# An antibody Fv against subtilisin inhibitor 1

The starting design was an antibody Fv modelled against subtilisin inhibitor 1 from Solanoideae, where it sat mainly on loops.

Target sequence: MESEKCQCSQYQQYKYNEKSPKTWPELVGLLGDEAAKVIQAEIPNLQIIQIIHPPWALTQDLRDSRVRILVDRFNRVSMPPSIG

Starting design: VH: QVQLVQSGAEVKKPGASVKVSCKAFGYTFTRFFIHWVRQAPGQGLEWVGWIETRFGFTNYAQKFQGRVTMTRDTSISTAYMELSRLRSDDTAVYYCARKGKDGFWLAIWGQGTMVTVSS VL: DIQMTQSPSSVSASVGDRVTIACRASESIDEYLNWYQQRPGKAPQLLIYAASNLQSGVPSRFSGSGSGTDFTLTINSLQPEDFATYYCQQNFDTTLTFGGGTKLEIK

In silico complex, binder last:
């Protein structure tokens, strides 16, 4: 049924969409740990979930196996978490 | 060679709006927040807000809520700050600034844009 | 909002003097305090981050200290180029707040 399938189709399971990467707007305002549990449950094979406290010292790389959860000084999610 | 270059000076009437631009050079624009800071003549520095440039999320100082809008165009590596319902006490130099690669401080500043609000 | 109070508002000093500028936060900000120098007509320049770390290219005569609510910028042996206005700024929260500034003038 799939004759155009290239031999590298297995690479597609790891790609995140750089133009429309996954985000979690609904988690804004939750405690960082609660947000982390939701994300891990949604993506069980996610390699890295980080809770980042102010002043948000972020490395400049993008990774498709990571979510960084930026929290405020009260440990609440400050902006939508995203893959990257 | 990292650089932020801002649009030119503006003269506005009270009640108008102004939109200041800040074009980034020499780095990946979507990897750093852009902060906006203003300074009225003879006065101190006042933080207006930041924009997270990849997704466009913003955070504004409370006194500017409802009057400021920060946007960006990632295709031309440019951030914008629009301030509406201008008053004479909005007369200031408006700076864009970015954190340094190695921390949480504003190490890279634009040259500033003078906005004068007068009748 | 975390308020930042600088003192004094101005200082007169001579080349070679040692000057100390204070900054106080309205609540603990740990070490998330930065210092900026601004010369007339110029954009601010970062001097010190995280209370005590010198930004690249900043002369060693500048030093910062403090944590919690009380912070100090010290300039040992003033040079002619050090006459400027100095600002502290907190980045402990998701918003930023600057102190009112300290103008350092030649005596």

Numbering is sequential along each chain. Heavy-chain aromatic residues gathered around target W56 and M79, while heavy-chain arginines reached target Q60, L62 and I83. The light chain covered target P55 and surrounded target R73. All structures and effects described here came from computer prediction, and none was measured.

## Round 1: light-chain Y32->D

Aspartate replaced the CDR-L1 tyrosine that rested on target P55. This form was predicted to perform far worse than the starting design. No reliable binding position emerged, possibly because a small, charged side chain could not reproduce the stacking of an aromatic ring on proline.

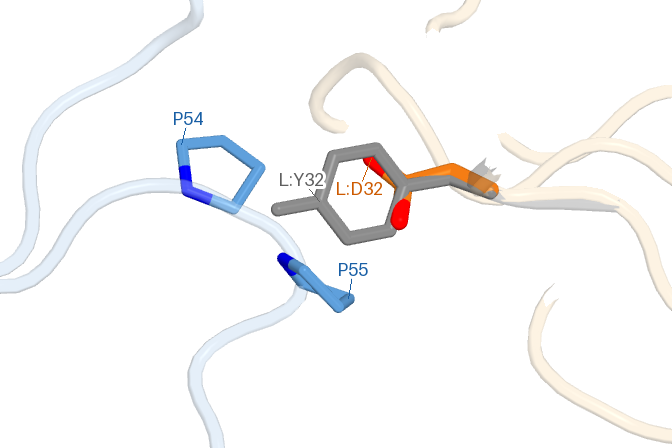
Light-chain Y32->D beside target P54 and P55, with the old side chain gray, the new one orange and target residues blue. Throughout, dashed lines are the polar contacts of just the one model drawn; the text follows the consensus of the predictions, so the two can differ.

## Round 2: heavy-chain F57->Y and K101->S, light-chain T94->V and T95->P

Heavy-chain F57 lay against target M79 and P80, and heavy-chain K101 grazed target Q60. Light-chain T94 touched target W56 and D72, while its neighbour T95 had no stable contact. Relative to the current lead, the four substitutions sharply lowered predicted affinity. The complex became uncertain. Proline may have distorted CDR-L3, but no single cause was isolated.

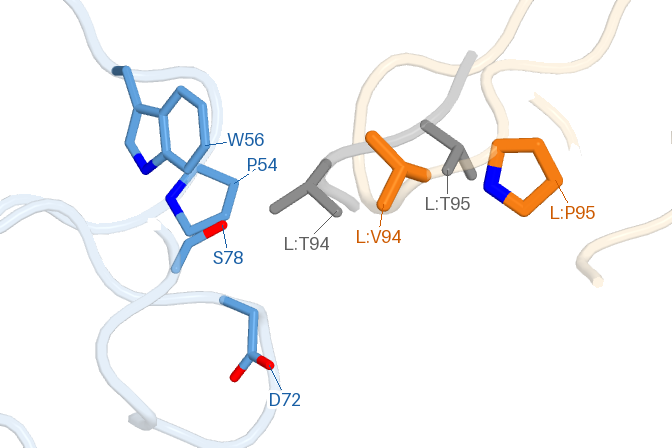
Light-chain T94->V and T95->P near target W56 and D72.

## Round 3: heavy-chain F104->E

Glutamate replaced the CDR-H3 phenylalanine that contacted target P55 and A57. In short, the prediction was much worse binding. The Fv could not be placed confidently, perhaps because a negative charge was costly beside these nonpolar residues.

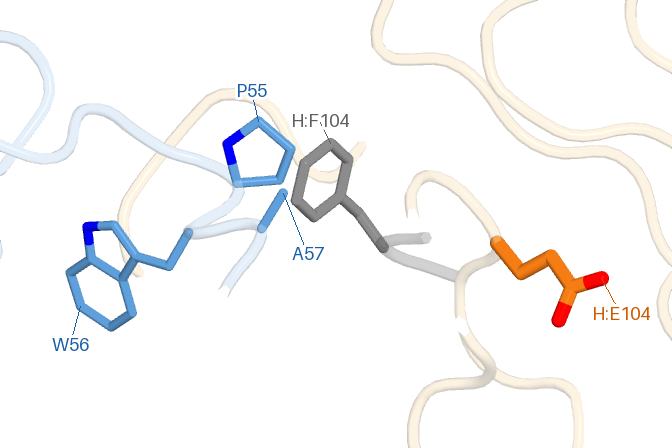
Heavy-chain F104->E beside target P55, W56 and A57.

## Round 4: heavy-chain E52->V

E52, which leaned on target M79 from CDR-H2, became valine. The valine form performed far worse than the current lead in the model, with no dependable geometry. Although a hydrophobic group would ordinarily suit methionine, glutamate's reach or charge may have mattered more.

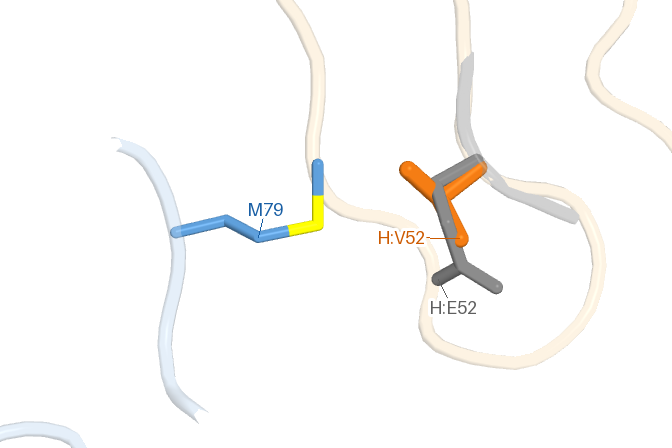
Heavy-chain E52->V beside target M79.

## Round 5: heavy-chain E52->W

The same glutamate against target M79 became tryptophan. With the current lead as the baseline, this greatly lowered computed affinity. No clear interface formed, suggesting that the bulky ring crowded the site or could not supply a needed polar interaction.

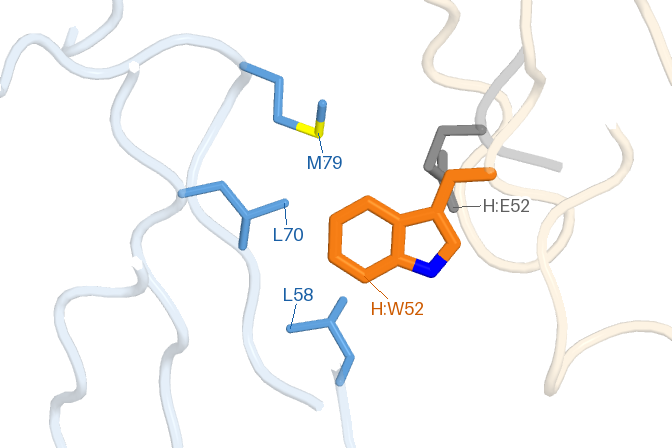
Heavy-chain E52->W near target L58, L70 and M79.

## Round 6: heavy-chain F104->L

Leucine replaced the phenylalanine lying on target P55 and A57. The predicted result was better binding, and this variant became the current lead. L104 made no persistent target contact, so contacts did not explain the gain. A smaller side chain may have let CDR-H3 settle more easily.

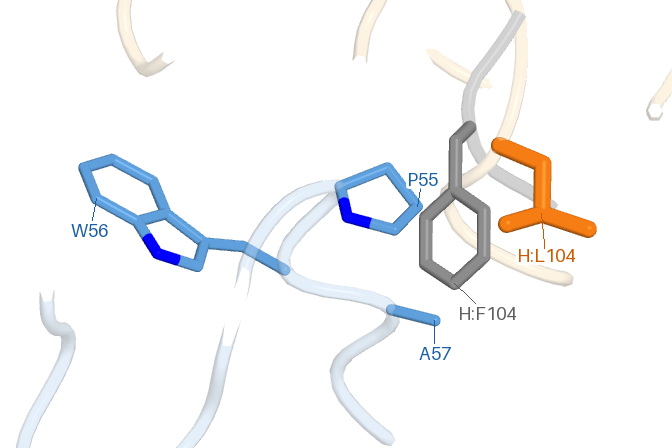
Heavy-chain F104->L beside target P55, W56 and A57.

## Round 7: heavy-chain E52->Y

Tyrosine replaced the glutamate touching target M79. This form was predicted to perform far worse than the current lead, and its placement was unreliable. Three uncharged replacements of different sizes had now fared poorly, pointing to a role for the carboxylate that the target contacts did not reveal.

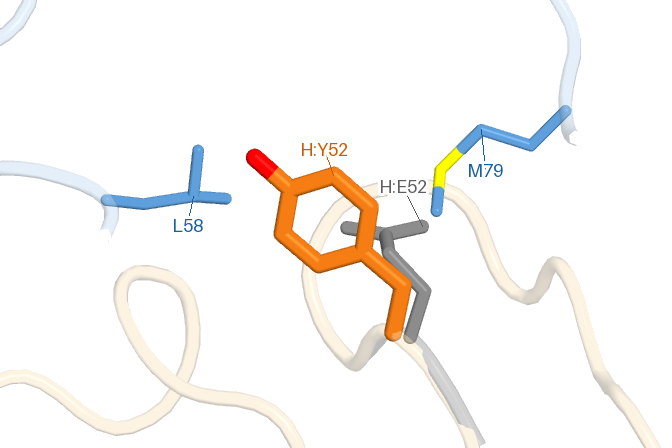
Heavy-chain E52->Y near target L58 and M79.

## Round 8: light-chain D93->L

D93 in CDR-L3, which lay against target R73 and formed a salt bridge with it, became leucine. Compared with the current lead, modelled affinity fell steeply. The binding mode was unresolved, plausibly because leucine offered the arginine no countercharge.

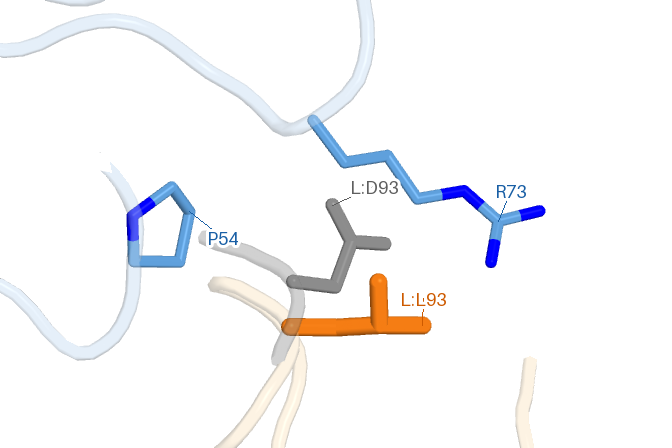
Light-chain D93->L near target P54 and R73.

## Round 9: heavy-chain R54->S

Serine replaced the CDR-H2 arginine that touched target L62 and hydrogen-bonded to the backbone of target I83. In brief, much weaker binding was expected. No convincing complex appeared; serine was probably too short to reach either partner.

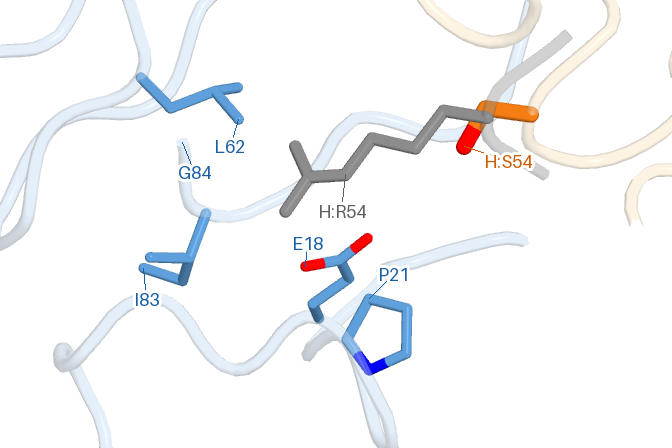
Heavy-chain R54->S near target L62, I83 and G84.

## Round 10: heavy-chain R54->S, F57->Y and K99->R, light-chain E27->K

Heavy-chain R54 engaged target L62 and I83, heavy-chain F57 covered target M79 and P80, and heavy-chain K99 brushed target P55. Light-chain E27 formed a salt bridge with target R73. The combined form performed far worse than the current lead in the prediction, leaving its contacts undefined. R54->S had been damaging alone, and a lysine facing target R73 may have added repulsion.

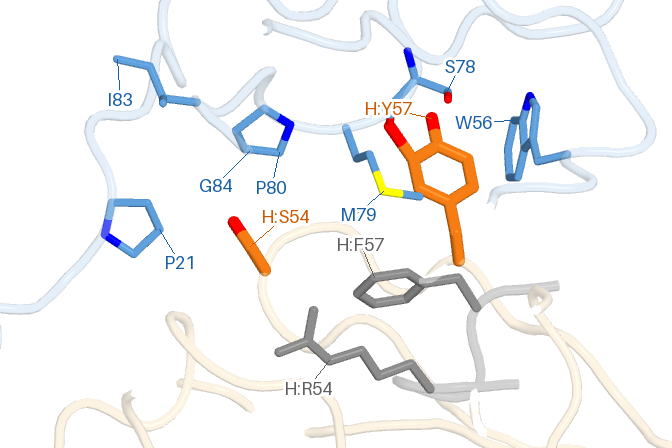
Heavy-chain F57->Y and R54->S near target M79, P80 and I83.

## Round 11: heavy-chain R54->L

The arginine spanning target L62 and I83 became leucine. Against the current lead, this greatly reduced predicted affinity, and no trustworthy arrangement remained. Leucine could offer nonpolar surface but no side-chain hydrogen bond, so packing alone seemed insufficient.

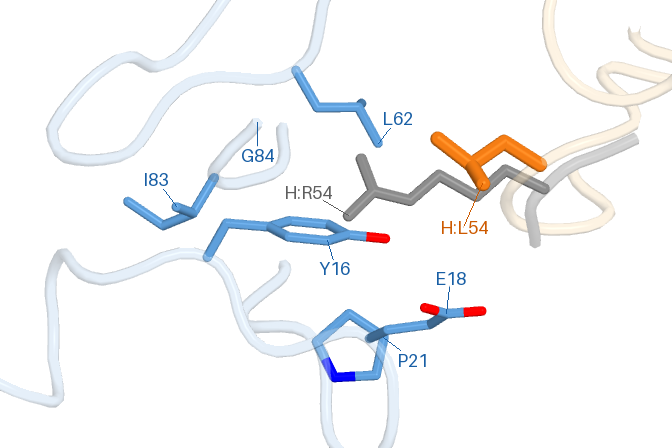
Heavy-chain R54->L near target P21, L62 and I83.

## Round 12: heavy-chain R31->E and K99->V, light-chain F92->E and D93->L

Heavy-chain R31 contacted target Q60 and L62, and heavy-chain K99 skimmed target P55. Light-chain F92 and D93 both held target R73. The forecast for the four substitutions was far worse binding, with no secure placement. D93->L might have accounted for this by itself, so the others could not be judged.

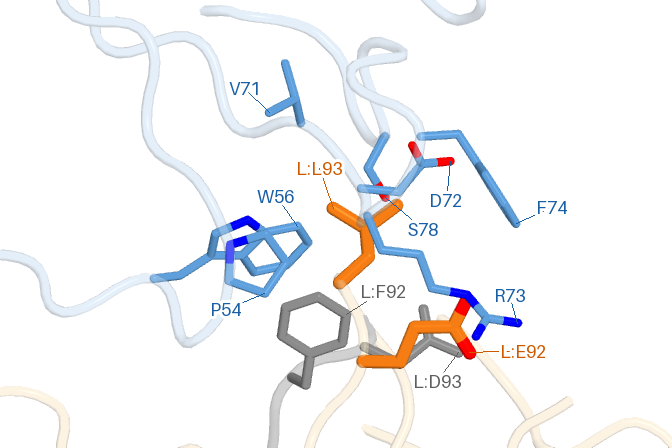
Light-chain D93->L and F92->E near target D72 and R73.

## Round 13: heavy-chain R54->E

Glutamate reversed the charge of the arginine that met target L62 and I83. This form was computed to perform far worse than the current lead, and its orientation was uncertain. Like serine and leucine, glutamate lacked a long hydrogen-bond donor, which the backbone of target I83 apparently favored.

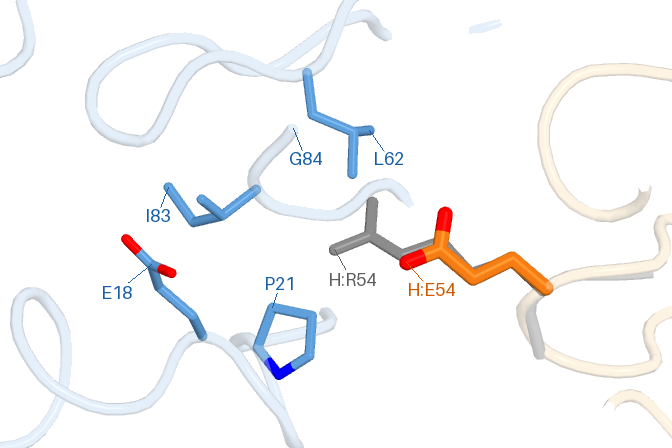
Heavy-chain R54->E near target E18, L62 and I83.

## Round 14: heavy-chain R31->Y

Tyrosine replaced the CDR-H1 arginine that lay across target Q60 and L62 and hydrogen-bonded to the Q60 backbone. Predicted affinity rose far above that of the current lead, and the substitution was carried forward. Y31 gave up the hydrogen bond but pressed against target Q60, D61 and L62. A broad, rigid ring probably covered this loop better than a flexible chain had.

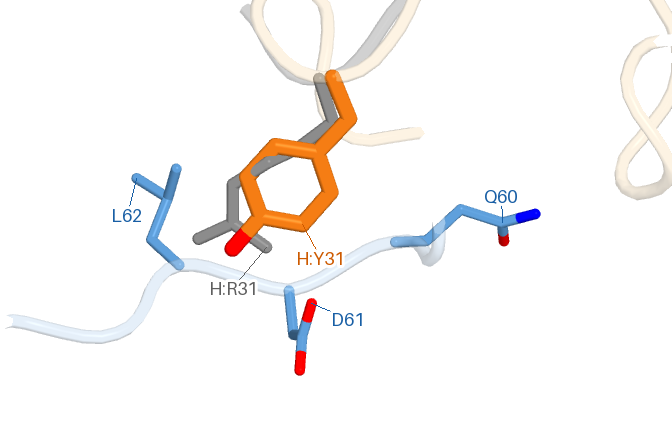
Heavy-chain R31->Y beside target Q60, D61 and L62.

## Round 15: heavy-chain T30->I and F57->Y, light-chain D30->S and N91->Q

Heavy-chain T30 and light-chain D30 had no lasting target contacts. Heavy-chain F57 sat on target M79 and P80, and light-chain N91 on target P55. Overall, binding was predicted to improve, and all four substitutions entered the current lead.

Heavy-chain Y57 kept both partners and added target Y11, while heavy-chain I30 just reached target L62. Light-chain Q91 stayed on target P55, and light-chain S30 remained unengaged. Heavy-chain E52 lost its contact with target M79. The added aromatic contact may have helped, but no substitution could be credited individually.

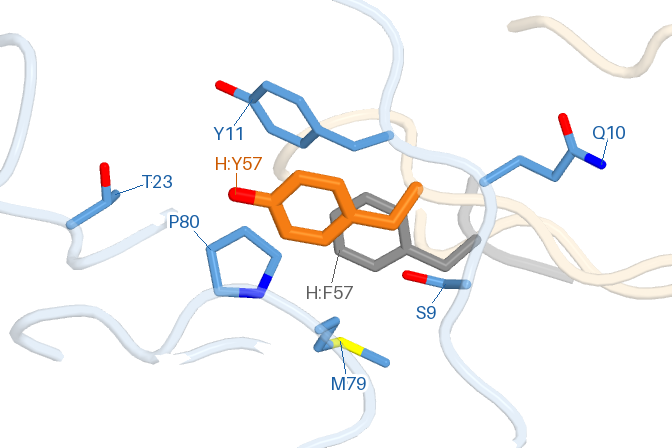
Heavy-chain F57->Y near target Y11, M79 and P80.

## Round 16: heavy-chain T58->A

T58 in CDR-H2, in glancing contact with target S9 and Q10, became alanine. This form was predicted to perform on a par with the current lead and was not kept. A58 had no consistent target contact, while heavy-chain E52 regained target M79. The threonine's contacts probably contributed little.

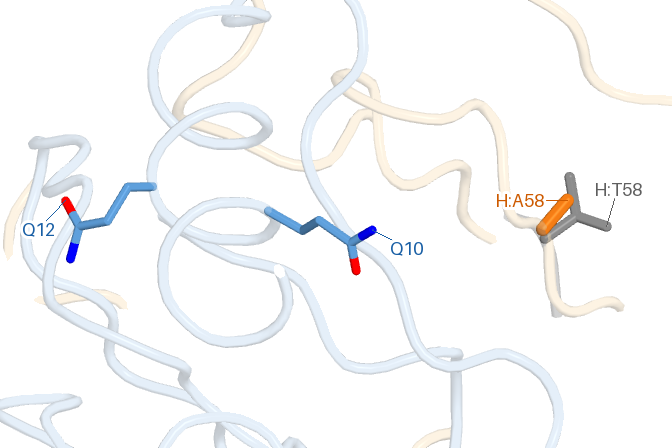
Heavy-chain T58->A near target Q10 and Q12.

## Round 17: heavy-chain L104->K

Lysine replaced the leucine, which by then lightly touched target P55 and A57. Modelled affinity stayed near baseline, and the current lead was retained. K104 rested on target A57, perhaps through its hydrocarbon stem. Its acceptance suggested that glutamate's earlier penalty was not simply the cost of carrying a charge.

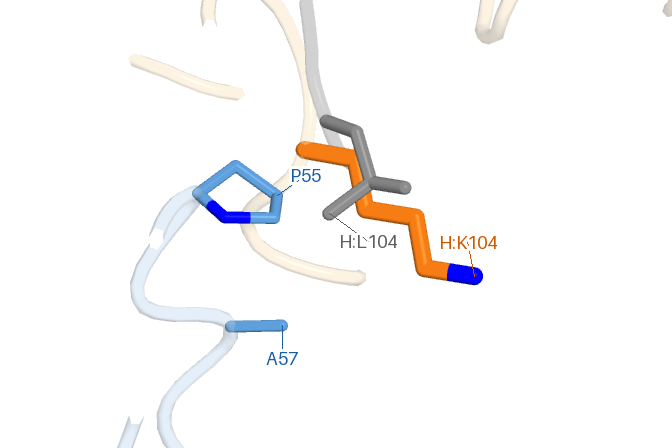
Heavy-chain L104->K beside target P55 and A57.

## The resulting design

The best design came from round 15 and was predicted to bind far better than the start, with a confidently modelled interface. It carried heavy-chain T30->I, R31->Y, F57->Y and F104->L, with light-chain D30->S and N91->Q.

Final design: VH: QVQLVQSGAEVKKPGASVKVSCKAFGYTFIYFFIHWVRQAPGQGLEWVGWIETRFGYTNYAQKFQGRVTMTRDTSISTAYMELSRLRSDDTAVYYCARKGKDGLWLAIWGQGTMVTVSS VL: DIQMTQSPSSVSASVGDRVTIACRASESISEYLNWYQQRPGKAPQLLIYAASNLQSGVPSRFSGSGSGTDFTLTINSLQPEDFATYYCQQQFDTTLTFGGGTKLEIK

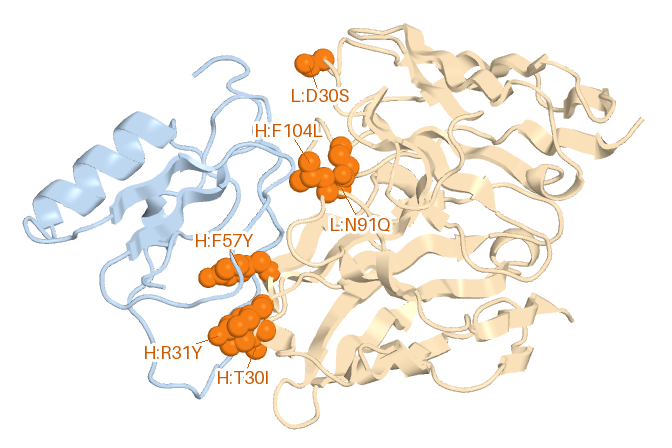
The whole final complex, with the target pale blue, the binder pale orange and side chains that differ from the start as orange spheres.

## What the target wanted from a binder

The predictions favored aromatic rings on the target's loops: heavy-chain Y31 over target Q60 to L62, and light-chain Y32 on target P55. Heavy-chain F33, W50 and Y57 covered the patch around target W56 and M79, although their individual contributions were not isolated.

They also favored keeping three charged residues: heavy-chain R54 as a long donor to the target I83 backbone, light-chain D93 as an acid against target R73, and heavy-chain E52, whose role remained unexplained. At heavy-chain 104, leucine was preferred to phenylalanine and lysine did about as well, while heavy-chain 58 tolerated alanine.

The changes to avoid, by these predictions, were acids at light-chain 32 or heavy-chain 104, hydrophobic or aromatic replacements for heavy-chain E52, leucine at light-chain 93, and loss of the arginine at heavy-chain 54.